Side-chain changes in a minibinder for cytidine deaminase

The target was cytidine deaminase, with the sequence: MCNFSPQILVDAAKDAAVKAYAPYSRFRVGAALLASSGRIYAGANVENASYPCGICAERSAVARAVSEGERNFTAIALVAFEGDGEAKGVTPCGMCRQVLGEFASKDGMDVFTLSEGGAIKRYALDELLPHSFSINKKEGGGL

The starting binder had the sequence: QRREVSKKEIEKIEKEFDVKILVDEYNGEPIYAVYDKKTGIYDINPENSELSRKVYKKIRELQ

The predicted pose of the binder on its target:
Amino acid sequence: MCNFSPQILVDAAKDAAVKAYAPYSRFRVGAALLASSGRIYAGANVENASYPCGICAERSAVARAVSEGERNFTAIALVAFEGDGEAKGVTPCGMCRQVLGEFASKDGMDVFTLSEGGAIKRYALDELLPHSFSINKKEGGGL
Amino acid sequence: QRREVSKKEIEKIEKEFDVKILVDEYNGEPIYAVYDKKTGIYDINPENSELSRKVYKKIRELQ
């Protein structure tokens, strides 16, 4: 059983954010995704001139982890920089919350961010992703 | 009774194995994540690779 620290995940996310490709918004996001294996996969956002073609940091980390054979994640940290400063209160967008939900462990997934004061803030992914769907649950529904 | 491995000792290990080591505390105990620069993967489980195993062994020798 591997213990982890939220600060380790946040630090890994900060390191990833430096590598972001964000020439259009200058908003660099890094994510660090902890698998049940004890491995941490980092990702950064990749912008595109056509914004729908961009990939968020969370999905970059998931793609790397899944490509390495991981299927079960227990935590993710998100850090963002806007210009030269750390951005406040960053949480996954709705689409990224859905992607993370696909691979969350049976015990759920912790989401760690930096609060306005710089302290680590923890959310359960379920708190960020509404449980009730407006459509039939059989097919996983819309956005 | 494990002693805490110092920052300077961690930096020496980082140089020896060409890794980055993230250090923190969980429930009063030090914890480590080993970053393999070749793969870009951090590891908090020493069993996941030979590199992680060697690095953790070195840390344990200093505790």
């Amino acid at each position: 059983m591997c213990n982890f620290s939220p600060q380790i995940l946040v630090d890994a996310a900060k390191d990833a954010a430096v590598k972001a490709y964000a020439p259009y918004s200058r908003f660099r996001v890094g994510a660090a995704l902890l698998a049940s294996s004890g491995r941490i996969y980092a990702g950064a956002n990749v912008e595109n001139a056509s914004y729908p073609c961009g990939i968020c940091a969370e999905r970059s980390a998931v793609a790397r982890a899944v490509s390495e054979g991981e299927r079960n994640f227990t935590a993710i940290a998100l850090v963002a920089f806007e210009g030269d400063g750390e951005a406040k209160g960053v949480t996954p967008c709705g689409m990224c919350r859905q992607v993370l939900g696909e691979f969350a462990s049976k015990d759920g997934m912790d989401v760690f961010t930096l609060s306005e004061g710089g302290a680590i803030k923890r959310y359960a992914l379920d708190e960020l992703l509404p449980h009730s769907f407006s459509i039939n649950k059989k097919e996983g529904g819309g956005l | 009774q494990r002693r805490e491995v110092s920052k300077k000792e961690i930096e020496k290990i980082e140089k020896e194995f060409d890794v980055k080591i993230l250090v923190d505390e969980y429930n009063g105990e030090p914890i480590y994540a080993v970053y393999d620069k070749k793969t870009g993967i951090y590891d908090i489980n020493p069993e996941n690779s030979e590199l992680s195993r060697k690095v953790y062994k070195k840390i344990r020798e200093l505790q």

All structures and effects on binding described here were computed rather than measured, and may be mistaken.

The first step combined Lys20Tyr and Asp43Tyr in the binder, and the variant underperformed the starting design in silico by a wide margin. Both original residues lay on strands and formed salt bridges, Lys20 with target Asp15 and Asp43 with target Arg39. The variant could not be placed reliably on the target. Lost charge pairing or added bulk may have been responsible, at either position.

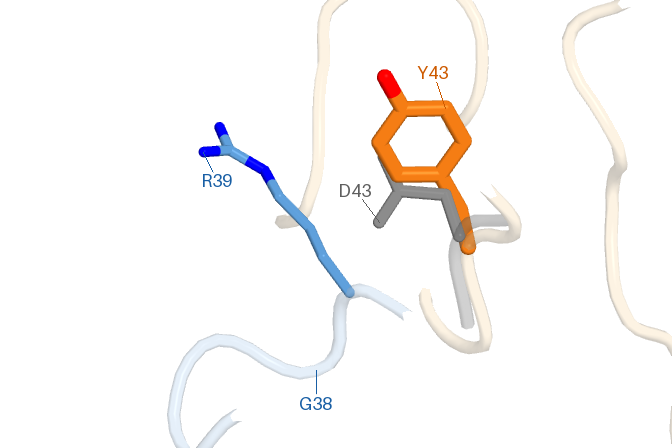
Asp43Tyr beside target Gly38 and Arg39, with the old side chain in gray, the new one in orange and target residues in blue. Only one of the repeated predictions is pictured each time, with dashes for its possible hydrogen bonds; the text follows the consensus of the predictions, so the two can differ.

Tyr26Trp with Ile44Met outperformed the starting design in silico and became the current lead. On the binder's first strand, Tyr26 had rested against target Asn3, and the larger indole also reached Phe4. In a binder loop, Met44 kept the backbone hydrogen bond to target Gly38 but exchanged packing on Cys2 and Gly38 for Phe4, Ile8 and Ile40. A flexible, unbranched side chain plausibly suited this hydrophobic cluster, although either change could have supplied the gain.

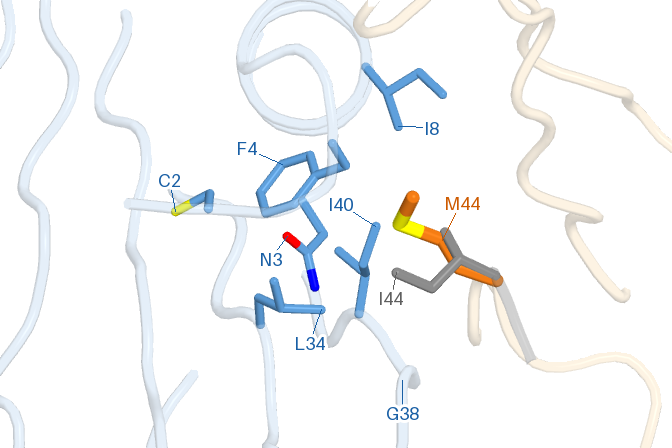
Ile44Met among target residues including Cys2, Phe4, Ile8, Gly38 and Ile40.

Ile41Ala, made alone, severely underperformed the current lead in silico. From the binder's third strand, Ile41 had packed against target Arg39, Tyr41, Arg64 and Glu68, and without it no dependable binding mode emerged. Charged side chains have nonpolar stems, and isoleucine probably nestled between these and the tyrosine ring, filling a space that a methyl group could not.

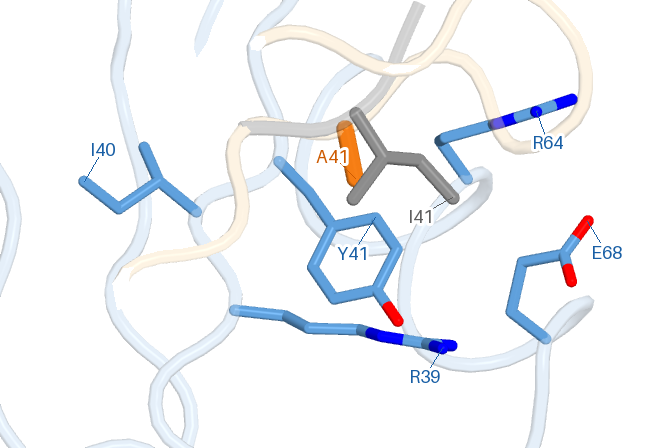
Ile41Ala with target Arg39, Tyr41, Arg64 and Glu68.

The next step paired Glu25Tyr with Tyr42His and underperformed heavily in silico, leaving the binder's position uncertain. Binder Glu25 had only grazed target Ser5. Binder Tyr42 had packed on target Ala12 and Ile40, hydrogen-bonded to Asp15, and paired its backbone with that of Ile40. The smaller, more polar histidine was the likelier culprit, though its effect was not isolated.

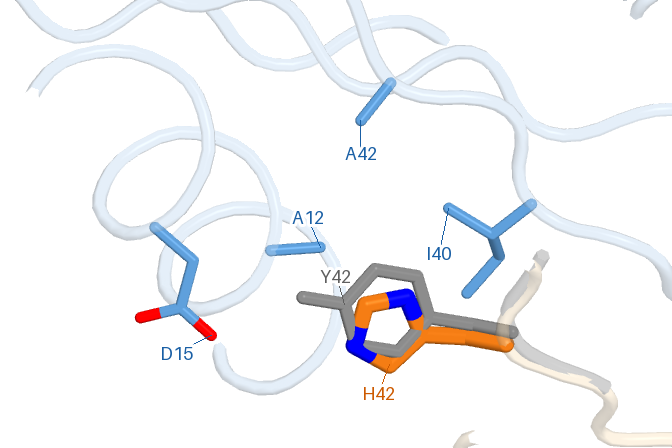
Tyr42His with target Ala12, Asp15, Ile40 and Ala42.

With Ile41Asp and Asp43Ala, the binder again underperformed greatly in silico, and no trustworthy complex was predicted. The changes put a carboxylate where isoleucine had packed, near target Glu68, and removed the acid that paired with target Arg39. Since trimming Ile41 had already been so costly, losing its hydrophobic bulk may have been explanation enough.

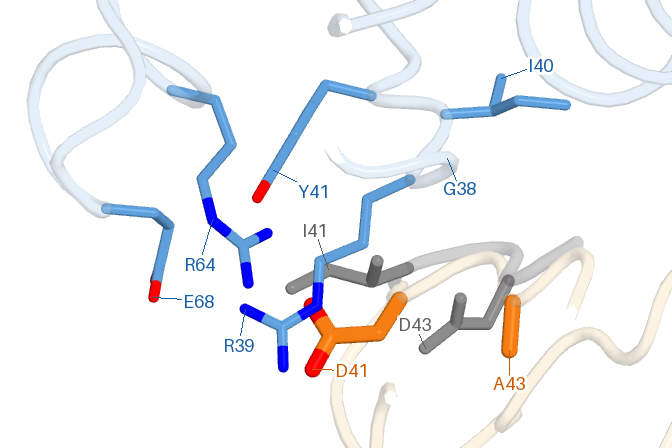
Ile41Asp and Asp43Ala, laid onto the earlier design's pose, near target Arg39, Tyr41, Arg64 and Glu68.

Ile31Leu together with Asn48Tyr substantially underperformed the current lead in silico. Ile31, on the binder's second strand, had covered target Phe4, Ser5 and Ile8. Binder Asn48 had lain against target Arg39 and made hydrogen bonds involving that residue and the backbone of Ser37. The variant's placement was too uncertain to interpret, but replacing a small loop amide with a ring was chemically the more drastic change.

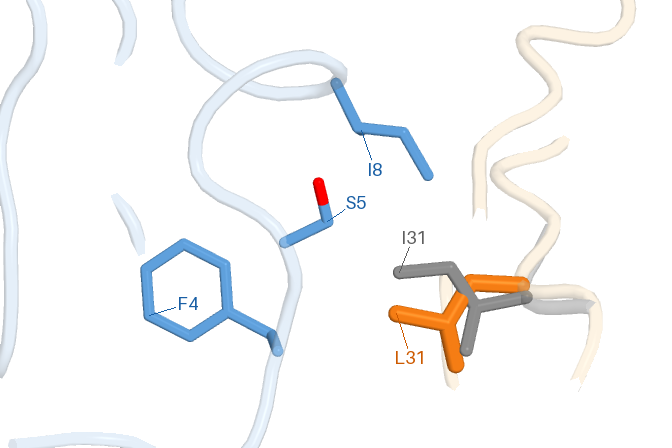
Ile31Leu with target Phe4, Ser5 and Ile8.

Glu25Gln and Ile31Met gave a variant that outperformed the current lead in silico and replaced it. Gln25 made no lasting contact with the target, and Met31 retained only target Phe4. Binder Trp26 gave up packing on target Asn3 but gained a hydrogen bond to the Phe4 backbone, while binder Ala33 lost touch with target Ile8. The new hydrogen bond or the removal of a charge may have helped, but the contacts did not clearly explain the gain.

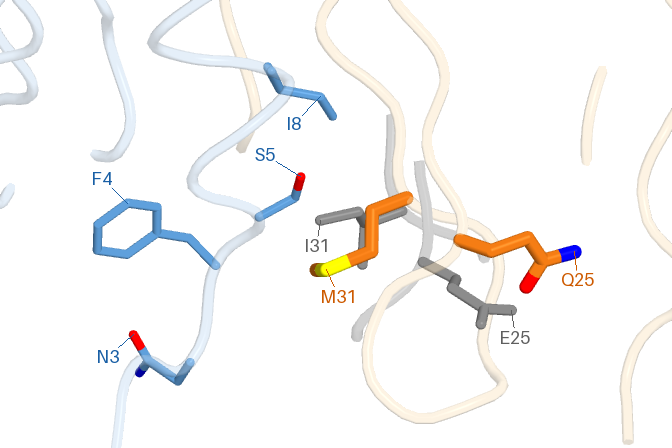
Ile31Met and Glu25Gln near target Asn3, Phe4, Ser5 and Ile8.

Asn48Gln lengthened a side chain by one methylene and underperformed in silico. Glutamine preserved the contacts with target Ser37 and Arg39 and even added a hydrogen bond to Arg39. Elsewhere, however, binder Tyr42 lost its hydrogen bond to target Asp15. The longer amide may have shifted the binder, so that a local gain came at a greater cost.

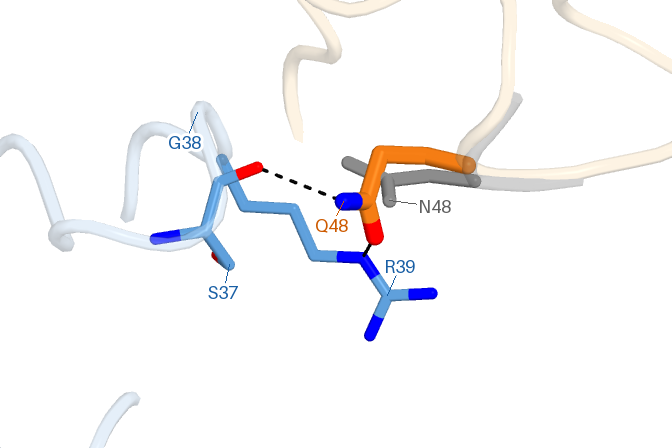
Asn48Gln with target Ser37, Gly38 and Arg39.

The combination of Leu22His and Asp24Gln underperformed markedly in silico. Both positions faced a target helix from the binder's first strand. Leu22 had covered target Ile8, Asp11 and Ala12, whereas histidine touched only Asp11. Gln24 still packed on target Gln7 and Ile8 but traded the hydrogen bond to Ser5 for one to Asp11. Added packing by binder Met44, including on target Leu34, apparently could not compensate for the poorer fit along the helix.

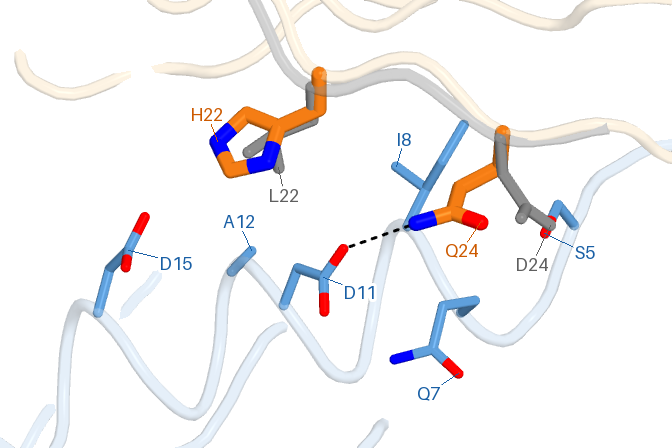
Asp24Gln and Leu22His along target Ser5, Gln7, Ile8, Asp11, Ala12 and Asp15.

Asp43Asn performed about level with the current lead in silico and was not kept. The salt bridge to target Arg39 disappeared, and the amide merely brushed Gly38 and Arg39. That ion pair therefore seemed to contribute little, as is common where water competes for the charges.

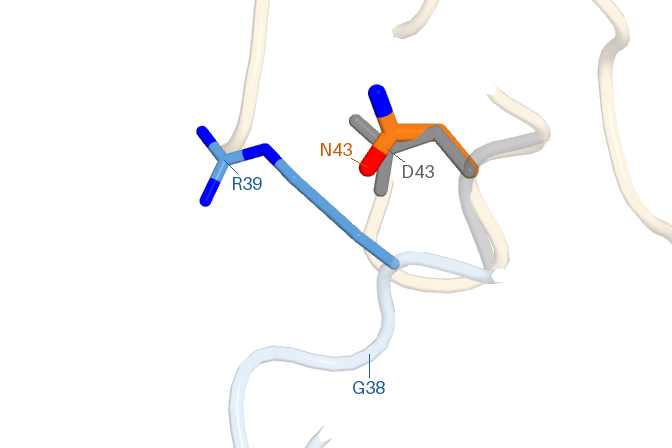
Asp43Asn with target Gly38 and Arg39.

Met31Gly with Tyr42Phe underperformed drastically in silico, yielding no credible arrangement of the two proteins. Glycine removed the side chain that had touched target Phe4 and could have loosened the binder's strand. Phenylalanine lacked the hydroxyl needed to bond with target Asp15. Either loss could have accounted for the result.

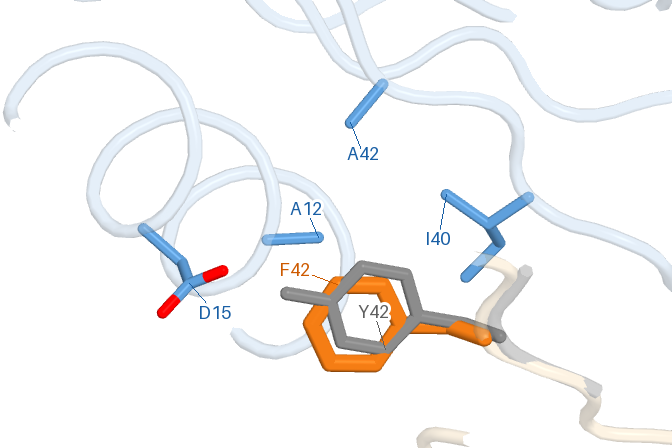
Tyr42Phe with target Ala12, Asp15, Ile40 and Ala42.

When Leu22Arg was combined with Asp43His, the variant underperformed in silico. Arg22 kept contact with target Ile8 and Asp11 and formed a salt bridge with Asp15, but no longer covered Ala12. His43 packed on target Arg39 in place of the ion pair. Because that pair had seemed dispensable, the cost more probably came from losing leucine's fit or from accommodating the histidine ring.

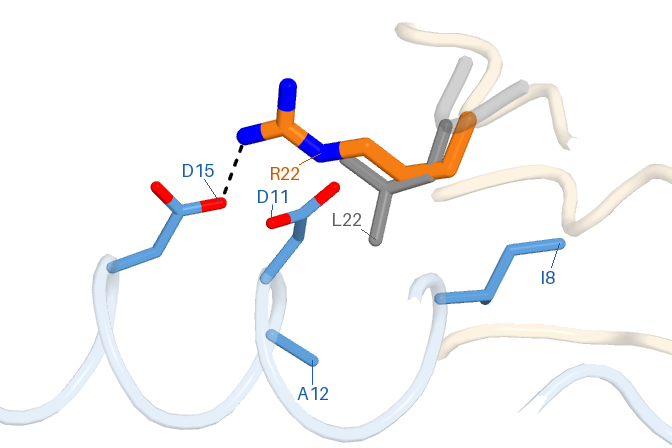
Leu22Arg with target Ile8, Asp11, Ala12 and Asp15.

The single change Met31Gln outperformed the current lead in silico and was carried forward. Glutamine still packed on target Phe4 and added hydrogen bonds to the backbone of Asn3 and Ser5, while binder Met44 showed renewed packing on target Ile8. Loops often leave backbone groups without partners, and an amide of roughly methionine's length seemed well suited to satisfying them.

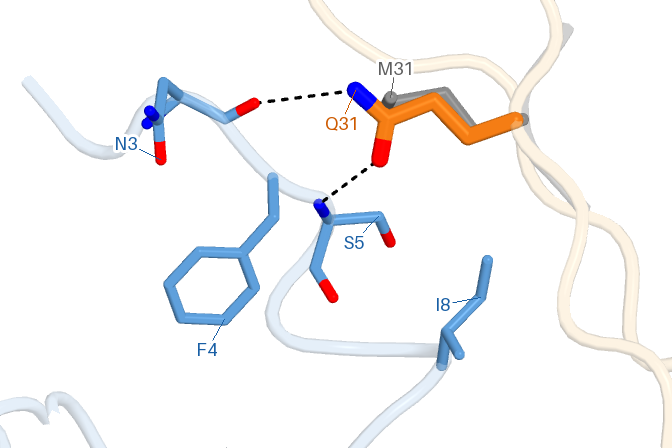
Met31Gln with target Asn3, Phe4, Ser5 and Ile8.

Asp24Ser and Ile41Arg together underperformed sharply in silico. Ser24 kept the hydrogen bond to target Ser5 but packed only on Ile8. Arg41 lost contact with target Arg64 and Glu68 and brought a positive charge close to Arg39. Binder Asp43 also lost its salt bridge, and binder Asn45 its hydrogen bond to the target Ser37 backbone. Repulsion and poorer packing at position 41 were plausible causes, though the serine may have contributed.

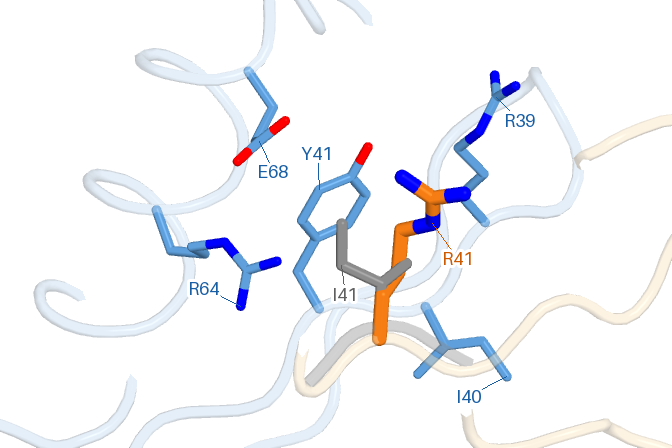
Ile41Arg with target Arg39, Tyr41, Arg64 and Glu68.

A step joining Gly40Asp to Asn48Tyr underperformed by a large margin in silico. Binder Gly40 had hardly met target Arg64, and aspartate made a new salt bridge with target Lys19. Tyr48 packed on and hydrogen-bonded to target Arg39, but the backbone-mediated bonds to Ser37 and Arg39 vanished, as did binder Asp43's salt bridge. Tyrosine may have been too large for this loop, although replacing glycine could also have strained the binder.

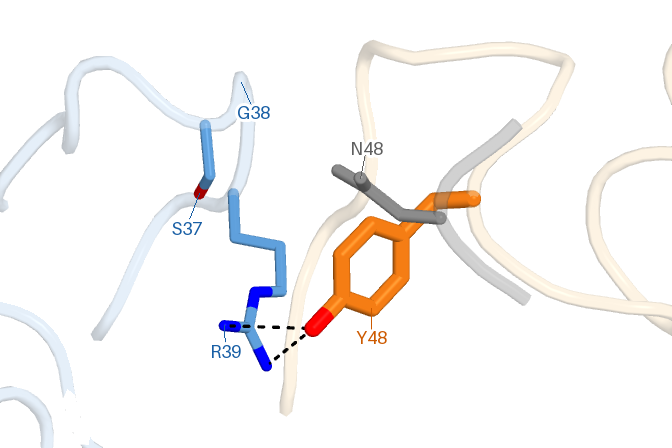
Asn48Tyr with target Ser37, Gly38 and Arg39.

Leu22Tyr with Asp24Ala underperformed the current lead in silico. Tyr22 left target Ile8 and Ala12, packing on Asp11 and Asp15 and hydrogen-bonding to the latter. Binder Tyr42 lost its own bond to Asp15, suggesting competition between the hydroxyls. Ala24 could not bond to target Ser5 and touched only Ile8. New packing of binder Trp26 on target Cys2 apparently did not offset these losses.

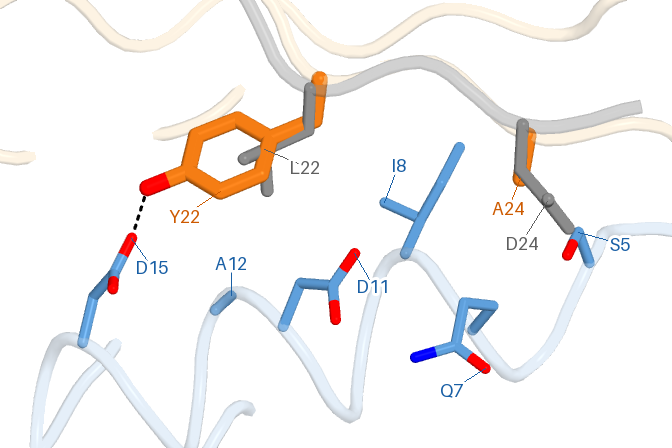
Leu22Tyr and Asp24Ala along target Ser5, Gln7, Ile8, Asp11, Ala12 and Asp15.

The best design came from the Met31Gln step and differed from the start by Glu25Gln, Tyr26Trp, Ile31Gln and Ile44Met. It far outperformed the starting binder in silico, with a confidently predicted interface.

Its sequence was: QRREVSKKEIEKIEKEFDVKILVDQWNGEPQYAVYDKKTGIYDMNPENSELSRKVYKKIRELQ

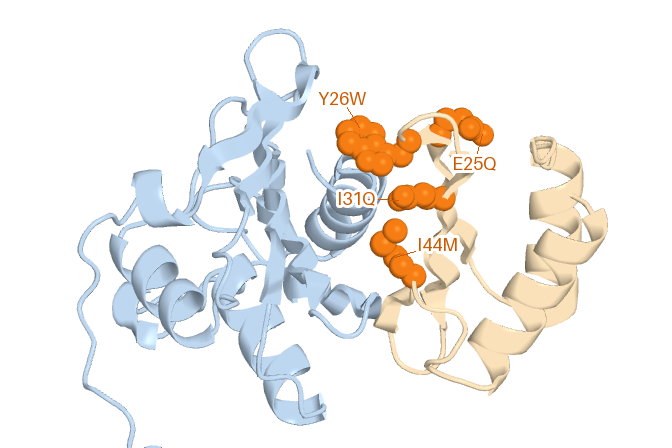
The whole final complex, with the target in pale blue, the binder in pale orange and side chains that differ from the start as orange spheres.

The predictions favored a binder that paired its backbone with target Gly38 and Ile40 and set well-fitting side chains around them. Binder position 41 called for hydrophobic bulk, as isoleucine supplied between target Arg39, Tyr41, Arg64 and Glu68. Leucine at 22 and methionine at 44 covered the nonpolar surface around target Ile8, and tyrosine at 42 combined packing with a hydrogen bond to target Asp15. Polar partners suited the target's loops: tryptophan at 26 and glutamine at 31 bonded to the N-terminal backbone, aspartate at 24 to Ser5, and asparagine at 48 to Ser37. Of these preferences, only those at 31, 41 and 48 rested on single changes.

The predictions argued against shrinking position 41 or lengthening position 48 and, less directly, against charge at 41, polar replacements at 22, and loss of the tyrosine at 42. Position 43 tolerated a small neutral amide, and new salt bridges did not rescue variants that had given up close packing or backbone hydrogen bonds.